The target is L-dopachrome isomerase from Gammaproteobacteria: MPYLKIDTNVSLSYDQKEELMIACSQLLSQLLQKPENYVMISVRAGAHMLFGGTTDPCAYLEFKSLGLPESSTPVFSEAVTKLLAKHTEIDKSRIYTEFSAPERHMWGWNGGTF

The starting antibody Fv, numbered sequentially along each chain, is: VH: QVQLQQSGPGLVKPSGTLSLTCAVSGASISEFKYMSWVRQSPGRGLEWIGGIFYFGVSFYSPSLKSRVTMSVDQPKNQFSLHLTSVTAADTAVYYCARIHLEDFYWGQGTLVTVSS VL: DIQLTQSPSSLSVSVGDRVTITCRASQAIDNFLAWYQQKPGKAPKLLLYAADKLQSGVPSRFSGSGSGTDFTLTISSLQPEDFATYYCQHYGIYWFFGGGTKVEIK

In silico complex, binder last:
Amino acid sequence: MPYLKIDTNVSLSYDQKEELMIACSQLLSQLLQKPENYVMISVRAGAHMLFGGTTDPCAYLEFKSLGLPESSTPVFSEAVTKLLAKHTEIDKSRIYTEFSAPERHMWGWNGGTF
Amino acid sequence: QVQLQQSGPGLVKPSGTLSLTCAVSGASISEFKYMSWVRQSPGRGLEWIGGIFYFGVSFYSPSLKSRVTMSVDQPKNQFSLHLTSVTAADTAVYYCARIHLEDFYWGQGTLVTVSS
Amino acid sequence: DIQLTQSPSSLSVSVGDRVTITCRASQAIDNFLAWYQQKPGKAPKLLLYAADKLQSGVPSRFSGSGSGTDFTLTISSLQPEDFATYYCQHYGIYWFFGGGTKVEIK
């Protein structure tokens, strides 16, 4: 039930997006100790974004999972930031990540909830 | 059958560099995702050194991070540990390991002695 | 930084005794906690993972429980082959190990 959404103003090719999504999926699987087949990654590249008054490269990430351990979010932030910076040229200071752990009944799957 | 086979010298001189390699068989390191090194000494017990993702992102123990690097060689299906400026305190049995879900794989262990 | 404190550091016990070993985390953690058995000259052997899940091939006399900061390993009736040192570990990205508990013959 892990989900990572990536919004960035950086343009990425089809192959660059695919490579990034595959790496993120495997990263979340390890970070959360969940099977990769439960992981969803979304990349929205080339977005129209302003941060700190400039259109310089930036990104906003939404990192969601059932049972996300709050004590581990510093590690999660470090890992997703390193990965994104490696696949783009975005400065780590221009990357925001929001973490959330939805309650089970607020997360739908297969026509039901958890 | 997945196996982790360690190699590297068992004797290192003080101020030198400790270098160990872990070869993976029965799976690719891209399937492993994240792989770690651990050491064990009589005075320190079991100590995590660091870990590395197959795509090159690494995390190190705060106490060792100034002296440690890790690398991945995907074509050879191997990952490696380098610890610089070693002293007698770095004498230990070194293990490579991979833990994901129910899969716990450990190398056979390598005793590395730091001595003149 | 997470520290795992095992207690007791050693036990002197007899075959057939019920043995309980505790692992306390310095702050609340998830359930990615493993227990290992180690005999001299050997690599650690996994007993339990995810706090309470028994590894394949491990006897059912071993069990685990706990959450948050307090985790336990229980041996319901100690056997001669169970004299060893036991370690807890928190795993994920950063790994932390307990200091060990030596279980020896009374």
């Amino acid at each position: 039930m892990p989900y990572l959404k990536i919004d960035t103003n950086v343009s990425l090719s089809y192959d660059q997006k695919e490579e990034l999504m595959i790496a993120c999926s495997q990263l979340l699987s390890q970070l959360l100790q969940k099977p990769e087949n439960y992981v969803m990654i979304s990349v929205r590249a080339g977005a129209h974004m302003l941060f700190g008054g400039t259109t310089d490269p930036c990104a906003y990430l939404e990192f969601k999972s059932l049972g996300l351990p709050e004590s581990s979010t510093p590690v999660f932030s470090e890992a997703v930031t390193k990965l994104l910076a490696k696949h783009t040229e975005i400065d780590k200071s221009r990357i925001y990540t929001e973490f959330s752990a939805p309650e089970r009944h607020m997360w739908g799957w297969n026509g039901g909830t958890f | 059958q997945v196996q982790l086979q360690q190699s590297g010298p068992g004797l290192v001189k003080p101020s030198g560099t400790l270098s160990l390699t872990c070869a993976v068989s029965g799976a690719s390191i891209s399937e492993f995702k994240y792989m770690s090194w651990v050491r064990q000494s009589p005075g320190r017990g079991l100590e995590w050194i660091g870990g590395i993702f197959y795509f090159g992102v690494s995390f190190y123990s705060p106490s060792l991070k100034s002296r440690v690097t890790m690398s991945v060689d995907q074509p050879k299906n191997q990952f490696s540990l380098h610890l610089t400026s070693v002293t007698a305190a770095d004498t230990a049995v070194y293990y490579c390991a991979r833990i994901h879900l129910e899969d716990f794989y450990w190398g056979q262990g390598t005793l590395v002695t730091v001595s003149s | 930084d997470i520290q795992l404190t095992q207690s007791p550091s050693s036990l002197s016990v007899s075959v057939g005794d019920r043995v309980t070993i505790t692992c306390r985390a310095s702050q609340a953690i998830d359930n990615f906690l493993a227990w290992y058995q180690q005999k001299p000259g050997k690599a650690p052997k996994l007993l339990l993972y995810a706090a309470d899940k028994l590894q394949s091939g491990v006897p059912s006399r071993f069990s685990g429980s706990g959450s948050g900061t307090d985790f336990t390993l229980t041996i319901s009736s100690l056997q001669p082959e169970d004299f060893a040192t036991y370690y807890c570990q928190h795993y994920g990205i950063y790994w932390f190990f307990g200091g060990g508990t030596k279980v020896e013959i009374k």

All structures and binding effects described here come from prediction, not measurement.

What happens when heavy-chain V57, in CDR-H2, becomes leucine? The V57L mutant is predicted to bind better. Valine only grazes the target's helical residues K82 and L83, whereas leucine packs against both. Its extra carbon probably provides the reach to meet the leucine and the nonpolar stem of the lysine. This mutant becomes the template for further swaps.

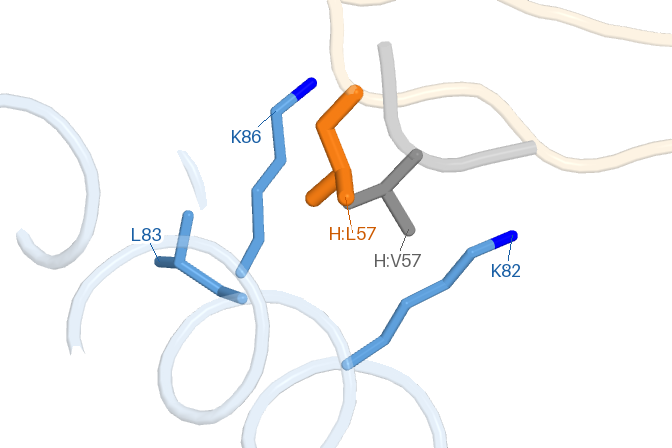
Heavy-chain V57L beside target K82, L83 and K86, with the old side chain gray, the new one orange and target residues blue. Throughout, dashed lines are the polar contacts of just the one model drawn; the text follows the consensus of the predictions, so the two can differ.

How does a tyrosine fare there, in heavy-chain L57Y? Predicted binding is greatly reduced. Tyrosine keeps both contacts, adds target K86 and hydrogen-bonds to the backbone of K82 and L83, although light-chain Y94 stops packing against target E78. The gains do not explain the result, but the bulky ring may fit awkwardly. Leucine stays.

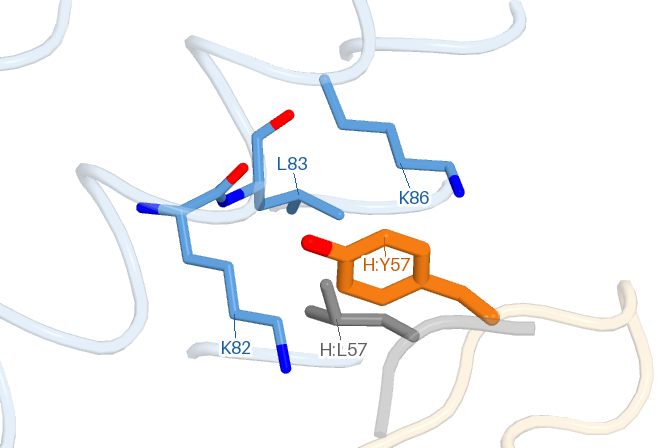
Heavy-chain L57Y with target K82, L83 and K86.

What about pairing heavy-chain L101G, in CDR-H3, with light-chain D30N, in CDR-L1? This mutant is expected to be a weaker binder. Glycine keeps the backbone hydrogen bond to target Q33 but gives up leucine's packing on the Q33, K34 and P35 loop. Asparagine still rests on target P69 but lacks aspartate's hydrogen bond to S72. Either loss could be responsible, and neither swap is kept.

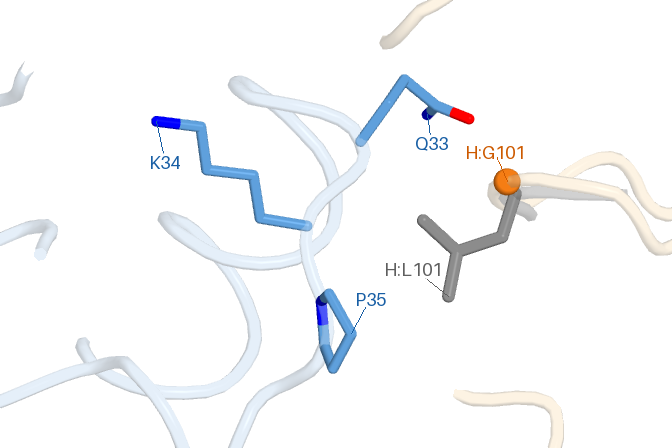
Heavy-chain L101G with target Q33, K34 and P35.

Does heavy-chain I99N, a polar swap in CDR-H3, make a difference? Predicted binding is essentially unchanged. Both residues hydrogen-bond to target Q30 through their backbone, which probably explains why the side chain matters little. The template keeps isoleucine.

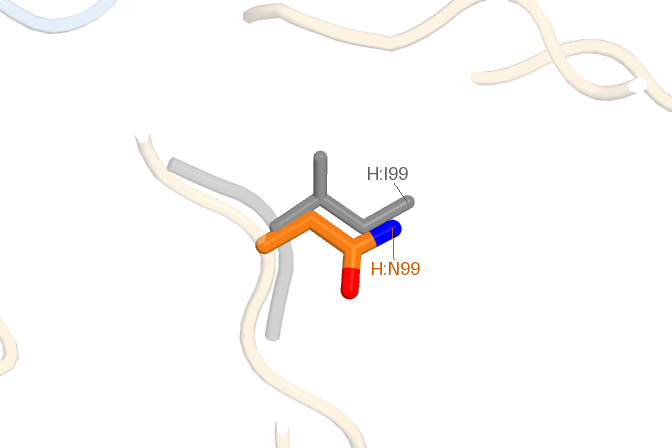
Heavy-chain I99N, with no target residue near enough to be drawn.

What does a small side chain do in heavy-chain L57A? The modelled interface deteriorates. Alanine only brushes target L83 and K86, and light-chain Y94 loses its hydrogen bond to target E78. A methyl group seems too short to replace leucine's packing on K82 and L83, so leucine remains.

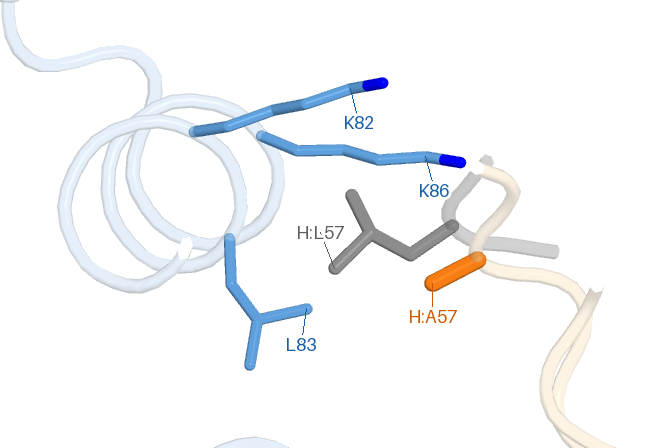
Heavy-chain L57A with target K82, L83 and K86.

How does light-chain Y91M, in CDR-L3, compare with the template? It is predicted to bind about as well. Methionine packs on target Q33 as tyrosine does, suggesting that no ring is required. Light-chain I93 gains contact with target L27, while heavy-chain I99 and L101 lose their backbone hydrogen bonds to the target, with little net effect. The swap is not adopted.

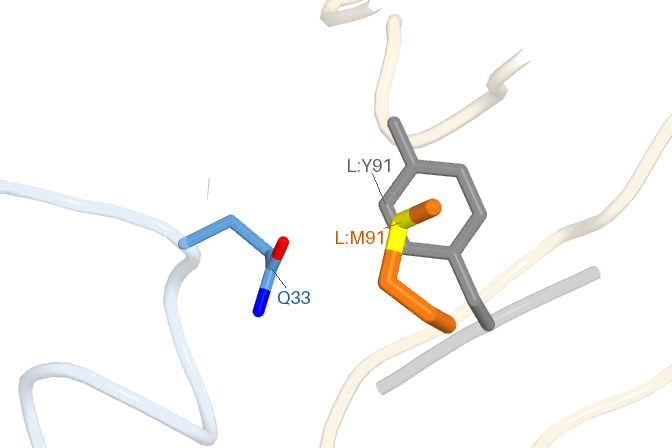
Light-chain Y91M with target Q33.

And if only the hydroxyl goes, in light-chain Y91F? Predicted binding holds steady. Phenylalanine also lies against target Q33, so the hydroxyl appears dispensable. Light-chain Q27 and I93 pick up contacts while light-chain D30 leaves target P69. The template retains tyrosine.

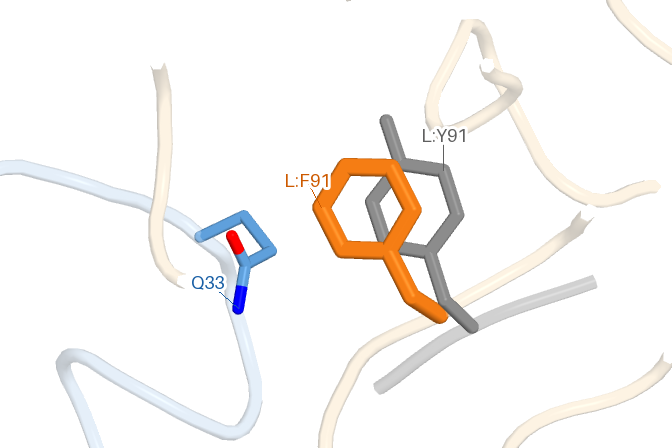
Light-chain Y91F with target Q33.

What comes of combining heavy-chain L57F with light-chain Y91K? The pair is expected to hurt binding. Phenylalanine covers target K82, L83 and K86, and lysine still packs on Q33, but heavy-chain F59, I99 and H100 each lose a contact. A ring at 57 may again fit poorly, or the new charge at 91 may be unwelcome. This mutant cannot separate the two, and both are dropped.

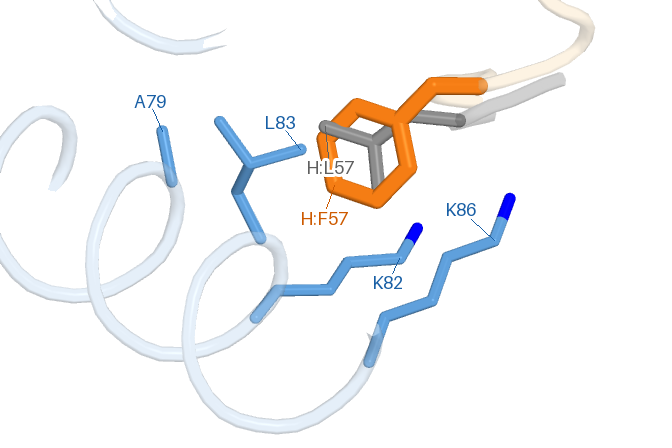
Heavy-chain L57F with target A79, K82, L83 and K86.

Does shortening a CDR-L1 side chain, with light-chain I29A, matter? The mutant is expected to bind much like the template. Either residue makes only glancing contact with target S71, so there seems little to lose. Isoleucine stays.

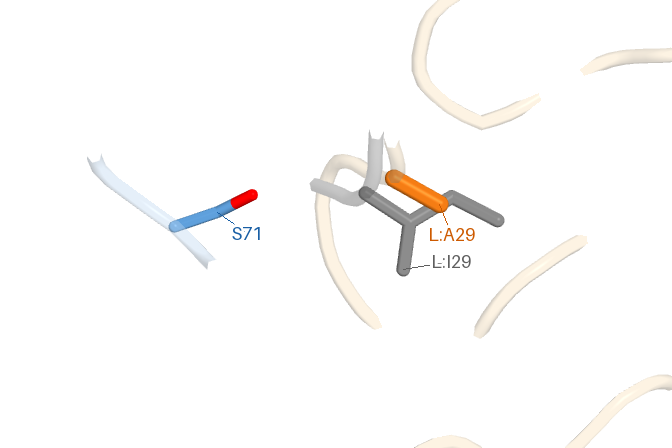
Light-chain I29A with target S71.

What about enlarging its neighbor, with light-chain A28I? Predicted binding is about the same. This position hydrogen-bonds to target S71 through its backbone, which isoleucine does just as alanine does, and the added bulk finds no new partner. Alanine is retained.

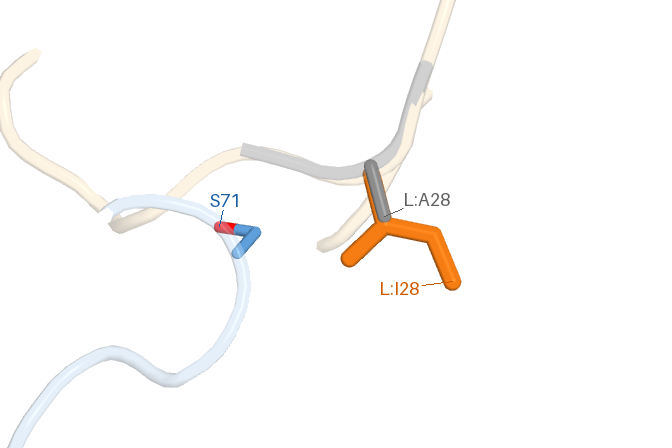
Light-chain A28I with target S71.

Does the hydroxyl removed by heavy-chain Y34F, in CDR-H1, count for anything? The modelled interface is neither better nor worse. Both rings pack on target Q30, suggesting that the ring is what provides this contact. The template keeps Y34.

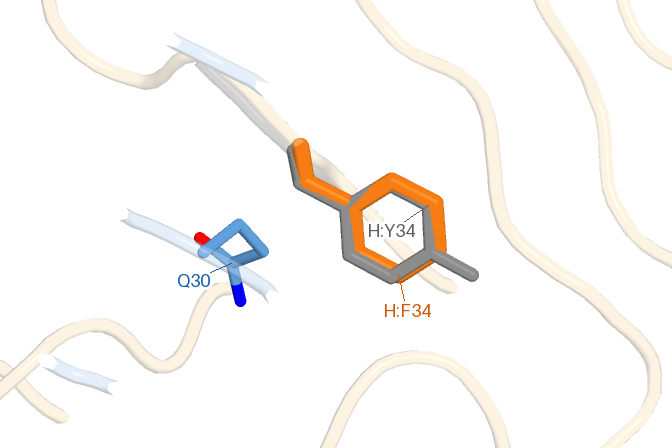
Heavy-chain Y34F with target Q30.

What happens when heavy-chain F59D puts an acid in CDR-H2? The mutant is predicted to bind far worse. Phenylalanine packs on target A79 and K82. Aspartate forms a salt bridge with K82, but loses A79 and sits close to the negatively charged E78, from which light-chain Y94 also comes away. Repulsion and lost nonpolar packing probably outweigh the salt bridge, and F59 stays.

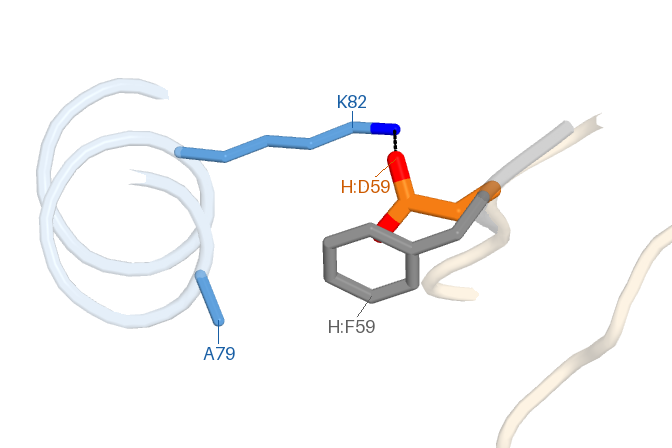
Heavy-chain F59D with target A79 and K82.

How does heavy-chain F55W/S58D, with both swaps in CDR-H2, fare? Predicted binding is improved. Tryptophan preserves phenylalanine's packing on target A23 and L83, extends to H87 and hydrogen-bonds to Q26, something a phenyl ring cannot do. Aspartate keeps serine's backbone hydrogen bond to target K82 and adds a salt bridge to it. Unlike the acid at 59, it shows no close approach to E78 and replaces no aromatic ring. Either swap or both may account for the gain, and the pair enters the template.

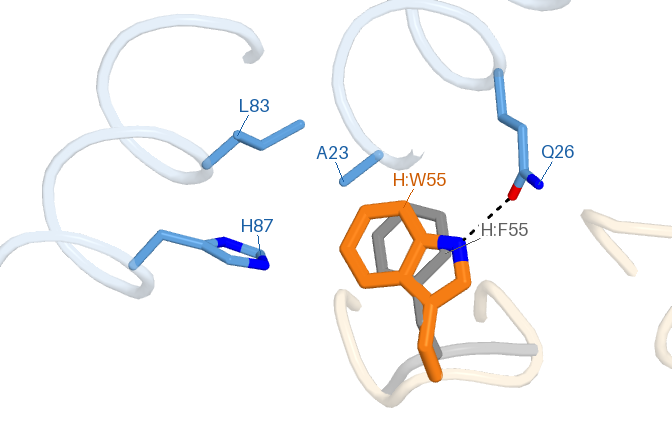
Heavy-chain F55W with target A23, Q26, L83 and H87.

What is the effect of heavy-chain Y34A/L57I on this template? The modelled interface deteriorates sharply. Alanine loses tyrosine's contact with target Q30, while isoleucine still packs on K82 and L83. Heavy-chain R98 gains a hydrogen bond to Q30, but light-chain G92 loses one, and heavy-chain W55 leaves target H87. The missing ring is a plausible cause, especially as phenylalanine is tolerated at 34, though isoleucine's different branching may contribute. Neither swap is carried forward.

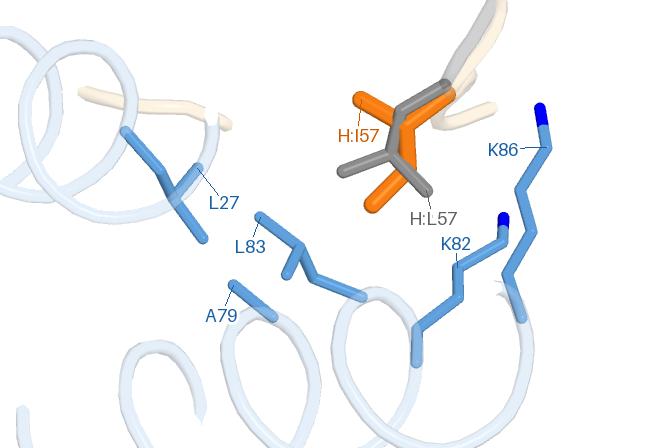
Heavy-chain L57I with target L27, A79, K82, L83 and K86.

How does a ring do in CDR-H3, with heavy-chain L101F? Predicted binding barely moves. Phenylalanine keeps the backbone hydrogen bond to target Q33 and packs on Q33 and P35, but not K34. New contacts elsewhere, including a salt bridge from heavy-chain K33 to target E36, bring no net gain. Either large nonpolar residue seems to suit this loop, and leucine stays.

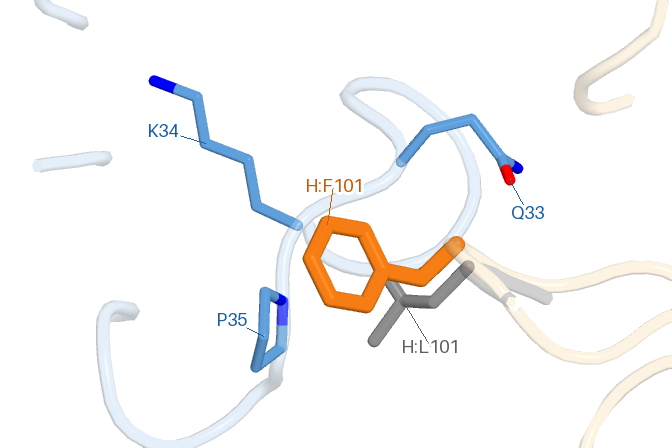
Heavy-chain L101F with target Q33, K34 and P35.

What if a CDR-L1 ring gives way to an amide, in light-chain F32N? This mutant is expected to be a stronger binder. Phenylalanine packs on target L32 and Q33. Asparagine keeps the Q33 contact and hydrogen-bonds to the backbone of L32. At this helix end, an exposed backbone group may be better served by a polar partner than by a ring. The swap joins the template.

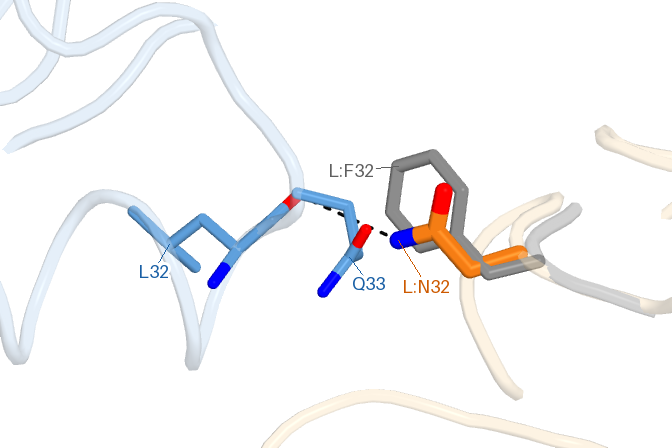
Light-chain F32N with target L32 and Q33.

The best design carries heavy-chain F55W/V57L/S58D and light-chain F32N. It has a confidently modelled interface and is predicted to bind far better than the starting antibody: VH: QVQLQQSGPGLVKPSGTLSLTCAVSGASISEFKYMSWVRQSPGRGLEWIGGIFYWGLDFYSPSLKSRVTMSVDQPKNQFSLHLTSVTAADTAVYYCARIHLEDFYWGQGTLVTVSS VL: DIQLTQSPSSLSVSVGDRVTITCRASQAIDNNLAWYQQKPGKAPKLLLYAADKLQSGVPSRFSGSGSGTDFTLTISSLQPEDFATYYCQHYGIYWFFGGGTKVEIK

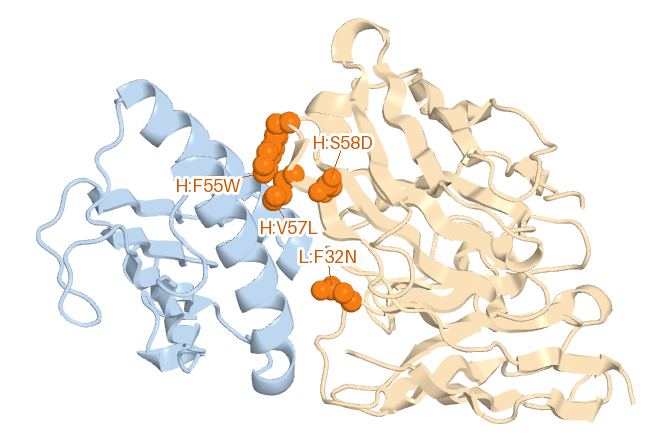
The final complex, with the target pale blue, the binder pale orange and the side chains that differ from the start as orange spheres.

Against this target, the predictions favor a closely fitted heavy-chain CDR-H2: leucine at 57 against target K82 and L83, phenylalanine at 59 over A79, and tryptophan at 55 together with aspartate at 58, reaching Q26, H87 and K82. They also favor asparagine at light-chain 32, bonding to the target's L32 backbone. Less certainly, since the evidence includes paired swaps, they favor a ring at heavy-chain 34 against target Q30 and a large nonpolar residue at heavy-chain 101 against the Q33 to P35 loop. Heavy-chain 99 and light-chain 28, 29 and 91 tolerate the single swaps tried.

The predictions disfavor alanine or tyrosine at heavy-chain 57, and an acid at heavy-chain 59 beside target E78. An added hydrogen bond or salt bridge is expected to help only where the side chain also suits its surroundings.